Interviewer: The target is the head-to-tail stopper from Hiyaavirus: MKQIPGFMMRHKIFVEPFIGTNAAGEVYGLKAEVKCHFIEKRQMVRNAQGEEVTSNSSYITTPDHRPKENSRVLTPTGGTAKVVAVEYNSWPGMDVPANTAVYLD

The starting minibinder is: GLSRKEAIKYLWNLMKEAADALAPDDDDDEGDSEDDRKAVASMATFFMDRAKKAAGSSSGTVSKSQFIAAVKEFPKMFPGNMLEVMVQLA

A model of the two together, with the target as the first chain:
């Protein structure tokens, strides 16, 4: 599968994978750097449960990046945000790049 | 009209110009890679095929406007606002 051209991914974010919840609160795994294209744009998206949720920012990156909903993201603008929806875009049968789009609250 | 080779160059230039407009910091040090060239060539070929089909043409060429119309059918191939910028530059 071809990858998104690197020159289209000029931003860096850090993703802390959501592991679960314990008595002290939400638990996250190791922070990982992700090369991406990040935008601040309000959109209505559907989460894994089919609910419409508001997203205020998003990023697009390579198709192997598949964060769980509720993962925590350190954005290029210096804030933190939560993954509310993930979309895997591919065009099977066509020799064109796939991608993952991640929507943040 | 655009041939396949011309469409590859045209799309490459549009994507590069849009990327530069959206993230003008050249310290990123992204140079041309063979993988990037192949990805863009595959995308341009795909959009050419779509544009030829839409135009009902069996020729090897399409107009720039026909090519861009095909590109606009696939906004999810591009990062969020990049397609909007590409269309403005076209």
């Amino acid at each position: 599968m071809k990858q998104i051209p690197g020159f289209m991914m000029r931003h860096k974010i850090f993703v802390e994978p959501f592991i679960g919840t314990n008595a002290a609160g939400e638990v996250y795994g190791l922070k990982a750097e992700v090369k991406c294209h990040f935008i601040e744009k309000r959109q209505m998206v559907r989460n894994a449960q089919g609910e419409e949720v508001t997203s205020n920012s998003s990023y697009i990156t390579t198709p192997d990046h598949r964060p769980k909903e509720n993962s925590r993201v350190l954005t290029p603008t210096g804030g933190t945000a939560k993954v509310v929806a993930v979309e895997y875009n591919s065009w099977p049968g066509m020799d064109v790049p796939a991608n993952t789009a991640v929507y943040l609250d | 009209g655009l041939s396949r080779k011309e469409a590859i160059k045209y799309l490459w230039n549009l994507m590069k110009e849009a990327a530069d407009a959206l993230a003008p910091d050249d310290d990123d040090d992204e140079g041309d890679s063979e993988d990037d060239r192949k990805a863009v060539a595959s995308m341009a070929t795909f959009f050419m095929d779509r544009a030829k089909k839409a135009a009902g043409s069996s020729s090897g060429t399409v107009s720039k406007s026909q090519f861009i119309a095909a590109v606009k059918e696939f906004p999810k191939m591009f990062p969020g606002n990049m397609l909007e910028v590409m269309v403005q530059l076209a």

Designer: Every structure and binding outcome here is computed, not measured.

Interviewer: If lysine 16 to tyrosine and lysine 38 to tryptophan go into the binder, is the predicted complex more or less stable?

Designer: About equally stable. Tyr16 still touches the target's Phe7 and removes a positive charge near its Arg10, while Trp38 leans further onto its Lys2. The starting design stays the reference.

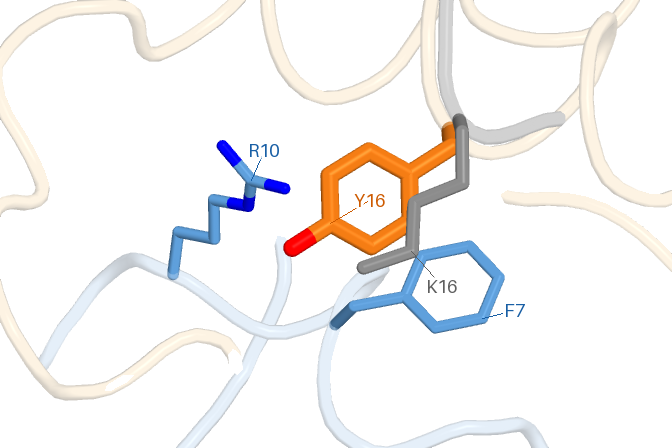
Lysine 16 to tyrosine near target Phe7 and Arg10, with the old side chain gray, the new one orange and target residues blue. Here and below, any dashes link polar atoms that lie close in one sampled model; the discussion ignores those that don't recur across predictions.

Interviewer: Is the alanine 39 to methionine mutant predicted to bind more tightly or more loosely?

Designer: Neither. In the second helix, Ala39 touches only the target's Pro5, and methionine also reaches Lys2, Val96 and Pro97. Extra contact alone doesn't earn it a place.

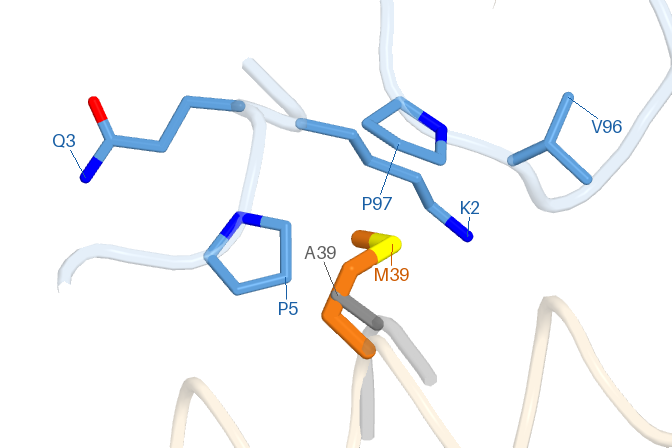
Alanine 39 to methionine near target Lys2, Pro5, Val96 and Pro97.

Interviewer: What do aspartate 20 to asparagine and methionine 82 to isoleucine do to predicted affinity?

Designer: They raise it, making this the reference. Asn20 trades a salt bridge with the target's Arg10 for a hydrogen bond. Ile82 keeps contact with the target's Met8 and adds His37. Either substitution could be responsible.

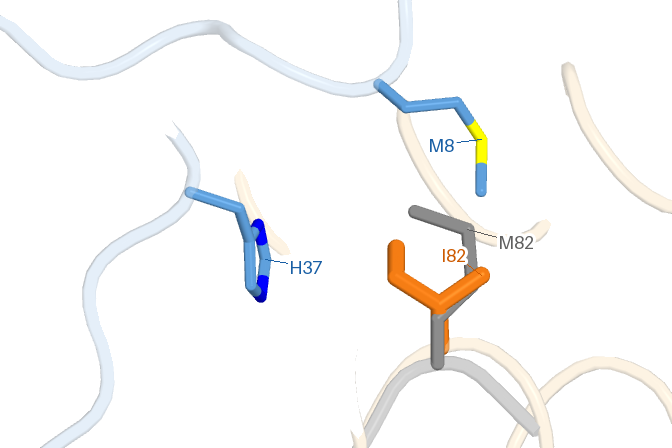
Methionine 82 to isoleucine near target Met8 and His37.

Interviewer: With phenylalanine 46 to methionine, is the modelled complex more or less stable?

Designer: About equally stable, so the reference stands. Both side chains rest against the target's Met94 and Val96, suggesting that the ring is dispensable.

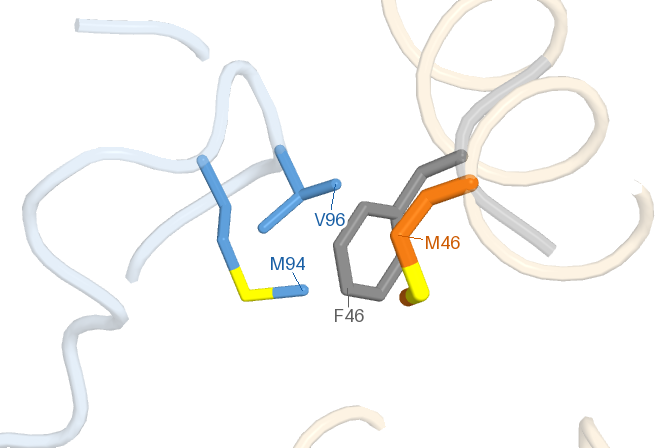
Phenylalanine 46 to methionine near target Met94 and Val96.

Interviewer: Should phenylalanine 46 to lysine with lysine 76 to proline bind more tightly or more loosely?

Designer: Far more loosely, the prediction says. Lys46 brings a charge against the target's nonpolar Met94 and Val96. Pro76, in a loop, keeps a backbone hydrogen bond to the target's Asn99 but loses the salt bridge to Glu87. Both could hurt, and this mutant can't separate them.

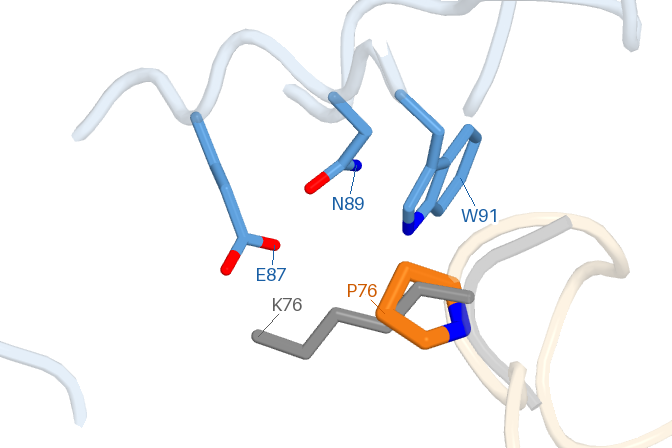
Lysine 76 to proline near target Glu87, Asn89 and Trp91.

Interviewer: What does valine 40 to methionine do to computed affinity?

Designer: It lowers it. The longer side chain touches the target's Pro5 as well as Phe7, but the binder's Asp36 loses contact with Phe7. I suspect crowding.

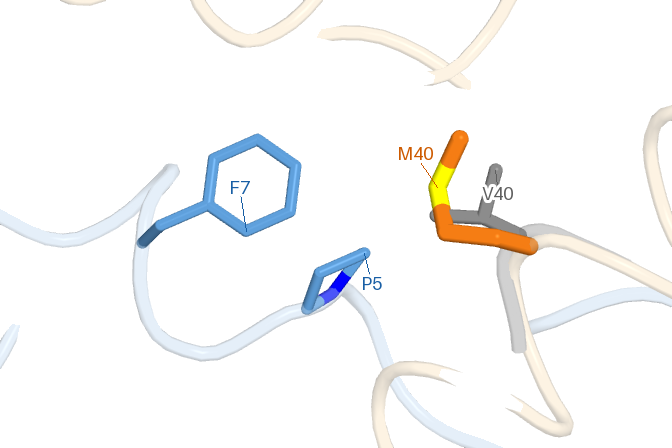
Valine 40 to methionine near target Pro5 and Phe7.

Interviewer: Does aspartate 25 to proline make the predicted complex more or less stable?

Designer: More stable, and it becomes the reference. Asp25 has no lasting target contact, while proline grazes the target's Arg10, and the binder's Asp29 gains a salt bridge to that arginine. Proline may steady this loop in a useful shape.

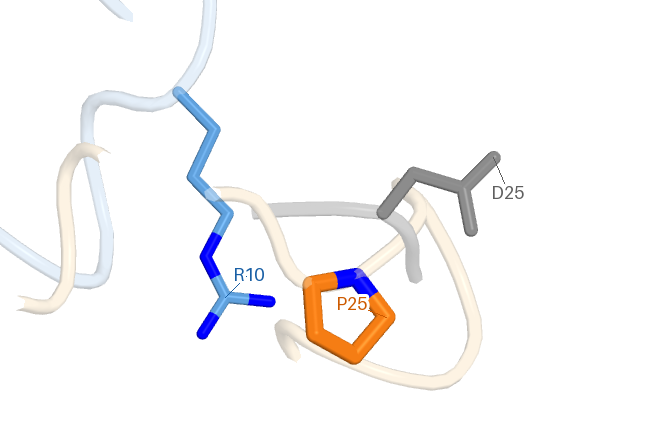
Aspartate 25 to proline near target Arg10.

Interviewer: Is binding predicted to be tighter or looser with aspartate 36 to leucine and glutamate 84 to lysine?

Designer: Looser. Leu36 still meets the target's Pro5 and Phe7 but cannot make aspartate's hydrogen bond to the Gly6 backbone. Lys84 loses glutamate's light contact with the target's Lys41, whose charge it now shares. Either change might explain the drop.

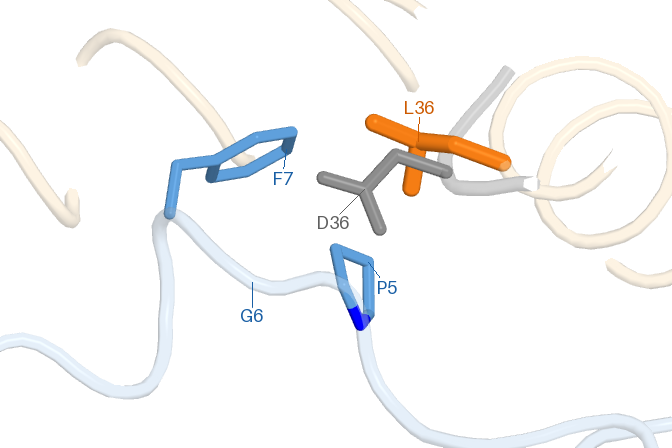
Aspartate 36 to leucine near target Pro5, Gly6 and Phe7.

Interviewer: How does methionine 15 to phenylalanine affect predicted affinity?

Designer: It holds steady, so Met15 stays. From the first helix, both side chains contact the target's Pro5, Phe7 and Met8, a patch that seems to accept either hydrophobic shape.

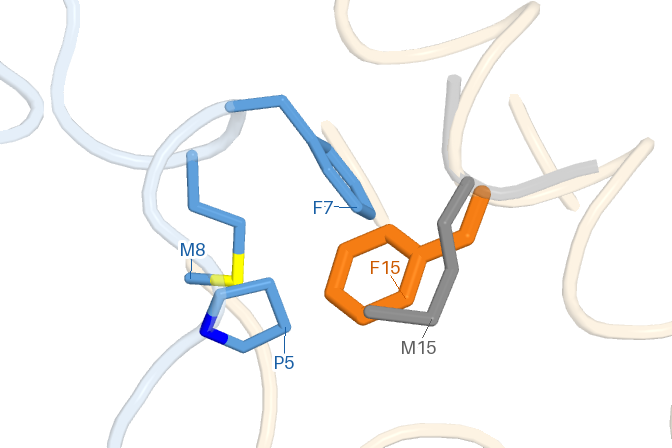
Methionine 15 to phenylalanine near target Pro5, Phe7 and Met8.

Interviewer: With proline 79 to isoleucine, is the computed complex more or less stable?

Designer: Less stable. Both touch the target's Ile4, Met8, His37 and Ile60, so these contacts don't explain it. Proline's rigidity may help shape the binder's loop.

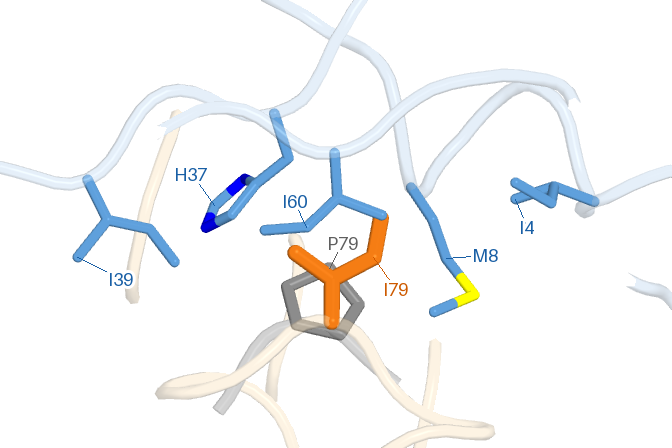
Proline 79 to isoleucine near target Ile4, Met8, His37 and Ile60.

Interviewer: Is methionine 77 to valine expected to tighten or loosen binding?

Designer: To loosen it. At this loop position, valine retains the target's Trp91 and Val96 and even adds Pro97. Perhaps a short, branched side chain fits there less snugly than flexible methionine.

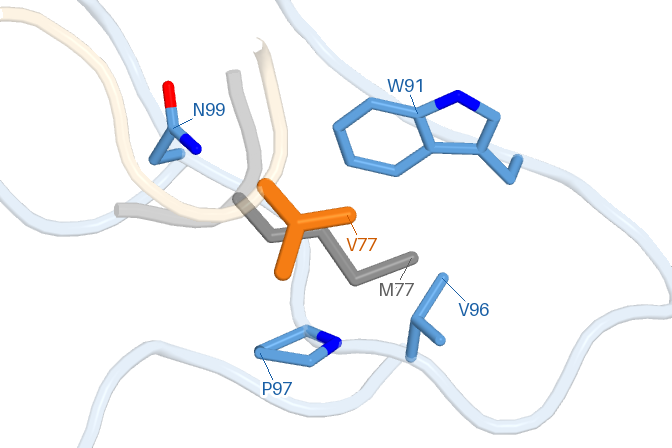
Methionine 77 to valine near target Trp91, Val96 and Pro97.

Interviewer: What does methionine 77 to tyrosine do to predicted affinity?

Designer: It lowers it sharply. Tyrosine keeps the target's Trp91 but loses Val96. With both a smaller and a bulkier residue faring worse, methionine's shape probably matters.

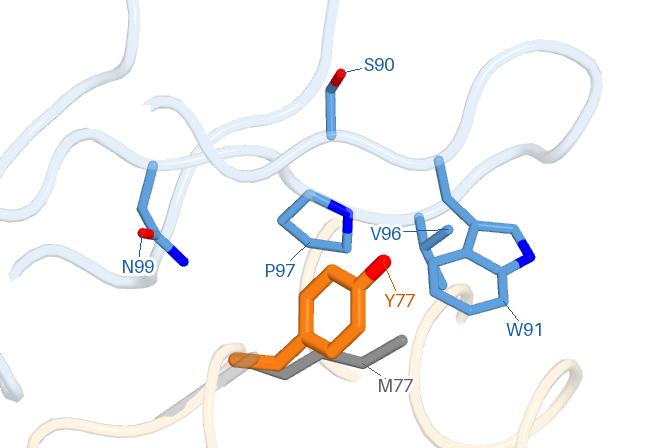
Methionine 77 to tyrosine near target Trp91 and Val96.

Interviewer: Does proline 24 to tyrosine leave the modelled complex more or less stable?

Designer: About equally stable, so Pro24 stays. Proline brushes the target's Arg10, whereas tyrosine reaches its His11 and Pro76. The binder's Ala23 loses its backbone hydrogen bond to Arg10, so gains and losses may cancel.

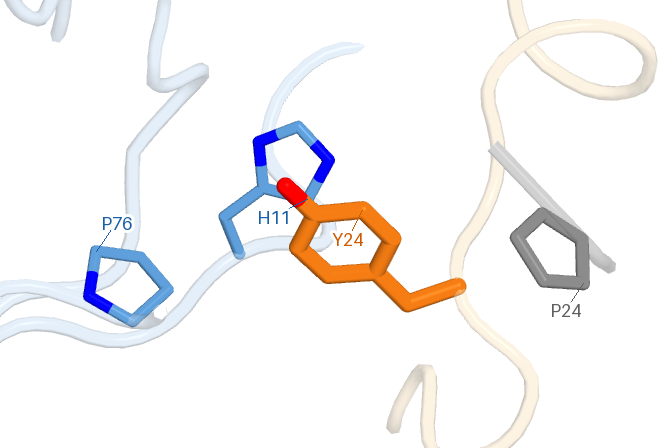
Proline 24 to tyrosine near target His11 and Pro76.

Interviewer: Is asparagine 81 to lysine predicted to bind more tightly or more loosely?

Designer: More loosely. Asn81, in the last helix, hydrogen bonds to the target's His37. Lysine only skims that histidine, and the lost bond is a likely cause.

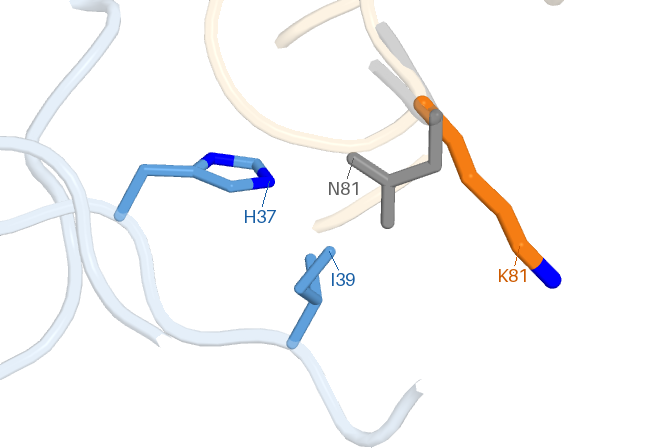
Asparagine 81 to lysine near target His37 and Ile39.

Interviewer: What does asparagine 81 to aspartate do to computed affinity?

Designer: It raises it, giving a new reference. Aspartate keeps the hydrogen bond and sits closely against the target's His37 and Ile39. A short, negatively charged acceptor plausibly suits the histidine, which fits lysine's result too.

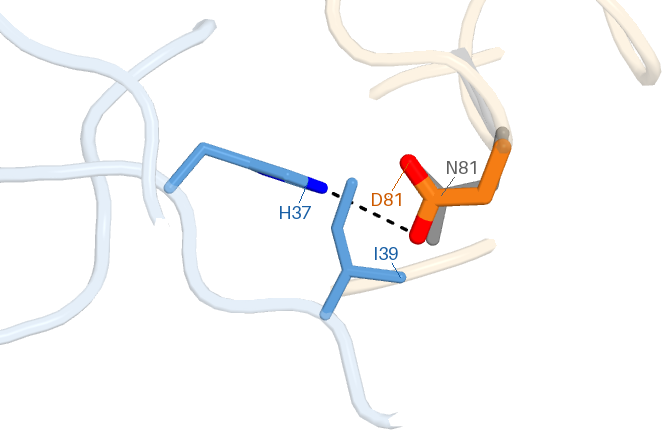
Asparagine 81 to aspartate near target His37 and Ile39.

Interviewer: With valine 40 to tryptophan, is the predicted complex more or less stable?

Designer: Far less stable. Valine now lightly touches the target's Pro5 and Phe7. Tryptophan contacts only Pro5, and the binder's Asp36 loses Phe7, as it does with methionine here. Bulk seems to disrupt the fit.

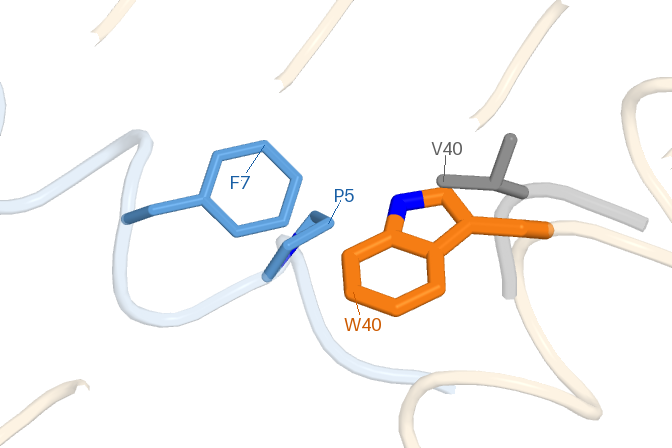
Valine 40 to tryptophan near target Pro5 and Phe7.

Interviewer: Should phenylalanine 78 to valine bind more tightly or more loosely?

Designer: Neither, by prediction, so Phe78 stays. This loop residue only grazes the target's Met8 and Ile60, while valine settles against Met8. The ring appears to contribute little.

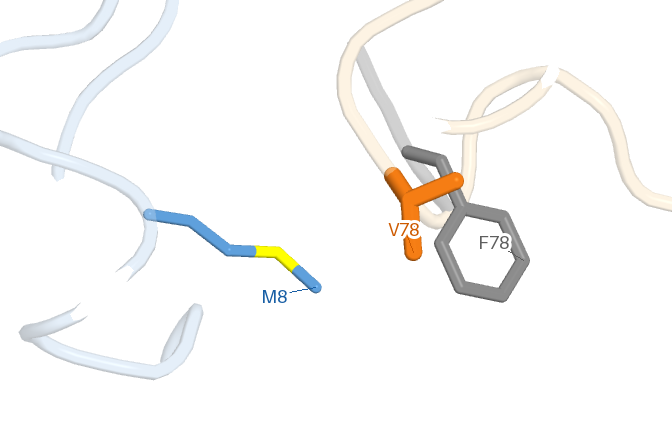
Phenylalanine 78 to valine near target Met8.

Interviewer: What does phenylalanine 46 to asparagine do to predicted affinity?

Designer: Nothing meaningful. Asparagine still touches the target's Met94 and Val96, so even a polar side chain is tolerated. That hints that the earlier double mutant suffers from lysine's charge or from losing the binder's Lys76.

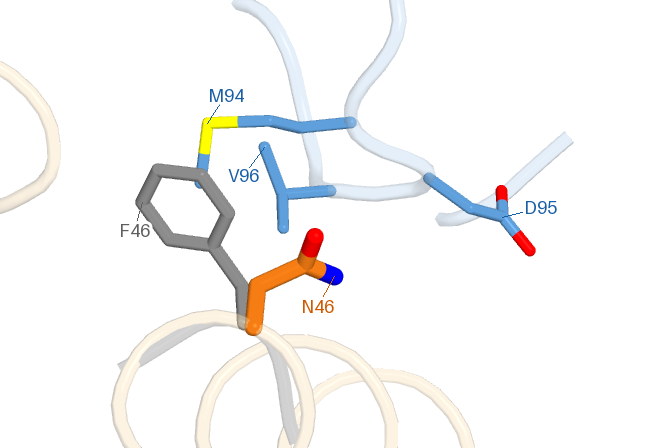
Phenylalanine 46 to asparagine near target Met94, Asp95 and Val96.

Interviewer: Which design comes out best?

Designer: The one carrying aspartate 20 to asparagine, aspartate 25 to proline, asparagine 81 to aspartate and methionine 82 to isoleucine. It is predicted to bind far better than the start, with a confidently modelled interface.

Its sequence is: GLSRKEAIKYLWNLMKEAANALAPPDDDDEGDSEDDRKAVASMATFFMDRAKKAAGSSSGTVSKSQFIAAVKEFPKMFPGDILEVMVQLA

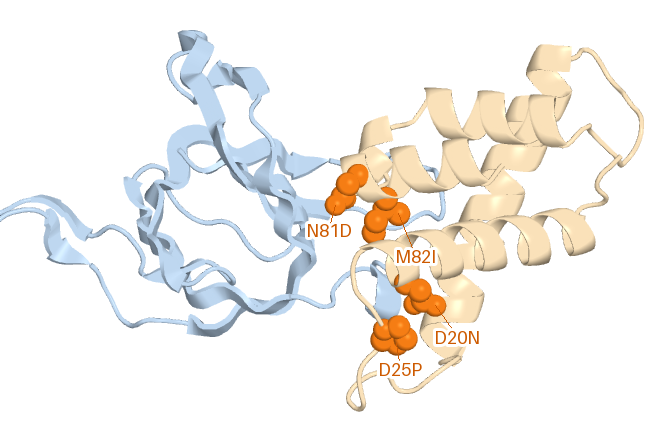
The final complex, with the target pale blue, the binder pale orange and side chains that differ from the start as orange spheres.

Interviewer: What does this target want from a binder?

Designer: The predictions favor nonpolar cover for its hydrophobic patches. Binder Trp12, Met15 and Ala19 gather at target Phe7, and binder Pro79 and Ile82 at target Met8 and His37. Binder Met77 spans target Trp91 and Val96, with Phe74 and Met43 alongside.

Around those patches, they favor well-placed polar partners. Binder Asp81 bonds to target His37, while Asn20 and Asp29 meet target Arg10, apparently helped by Pro25. Binder Asp36, Lys76 and Glu84 pair with the target's Gly6 backbone, Glu87 and Lys41 respectively, and seem worth keeping, though none is changed alone.

Binder positions 15, 39 and 78 show some latitude, and 46 accepts methionine or asparagine. The predictions argue against bulk at 40, lysine at 81, and replacing Met77 or Pro79. Fit appears to matter more than simply touching more of the target.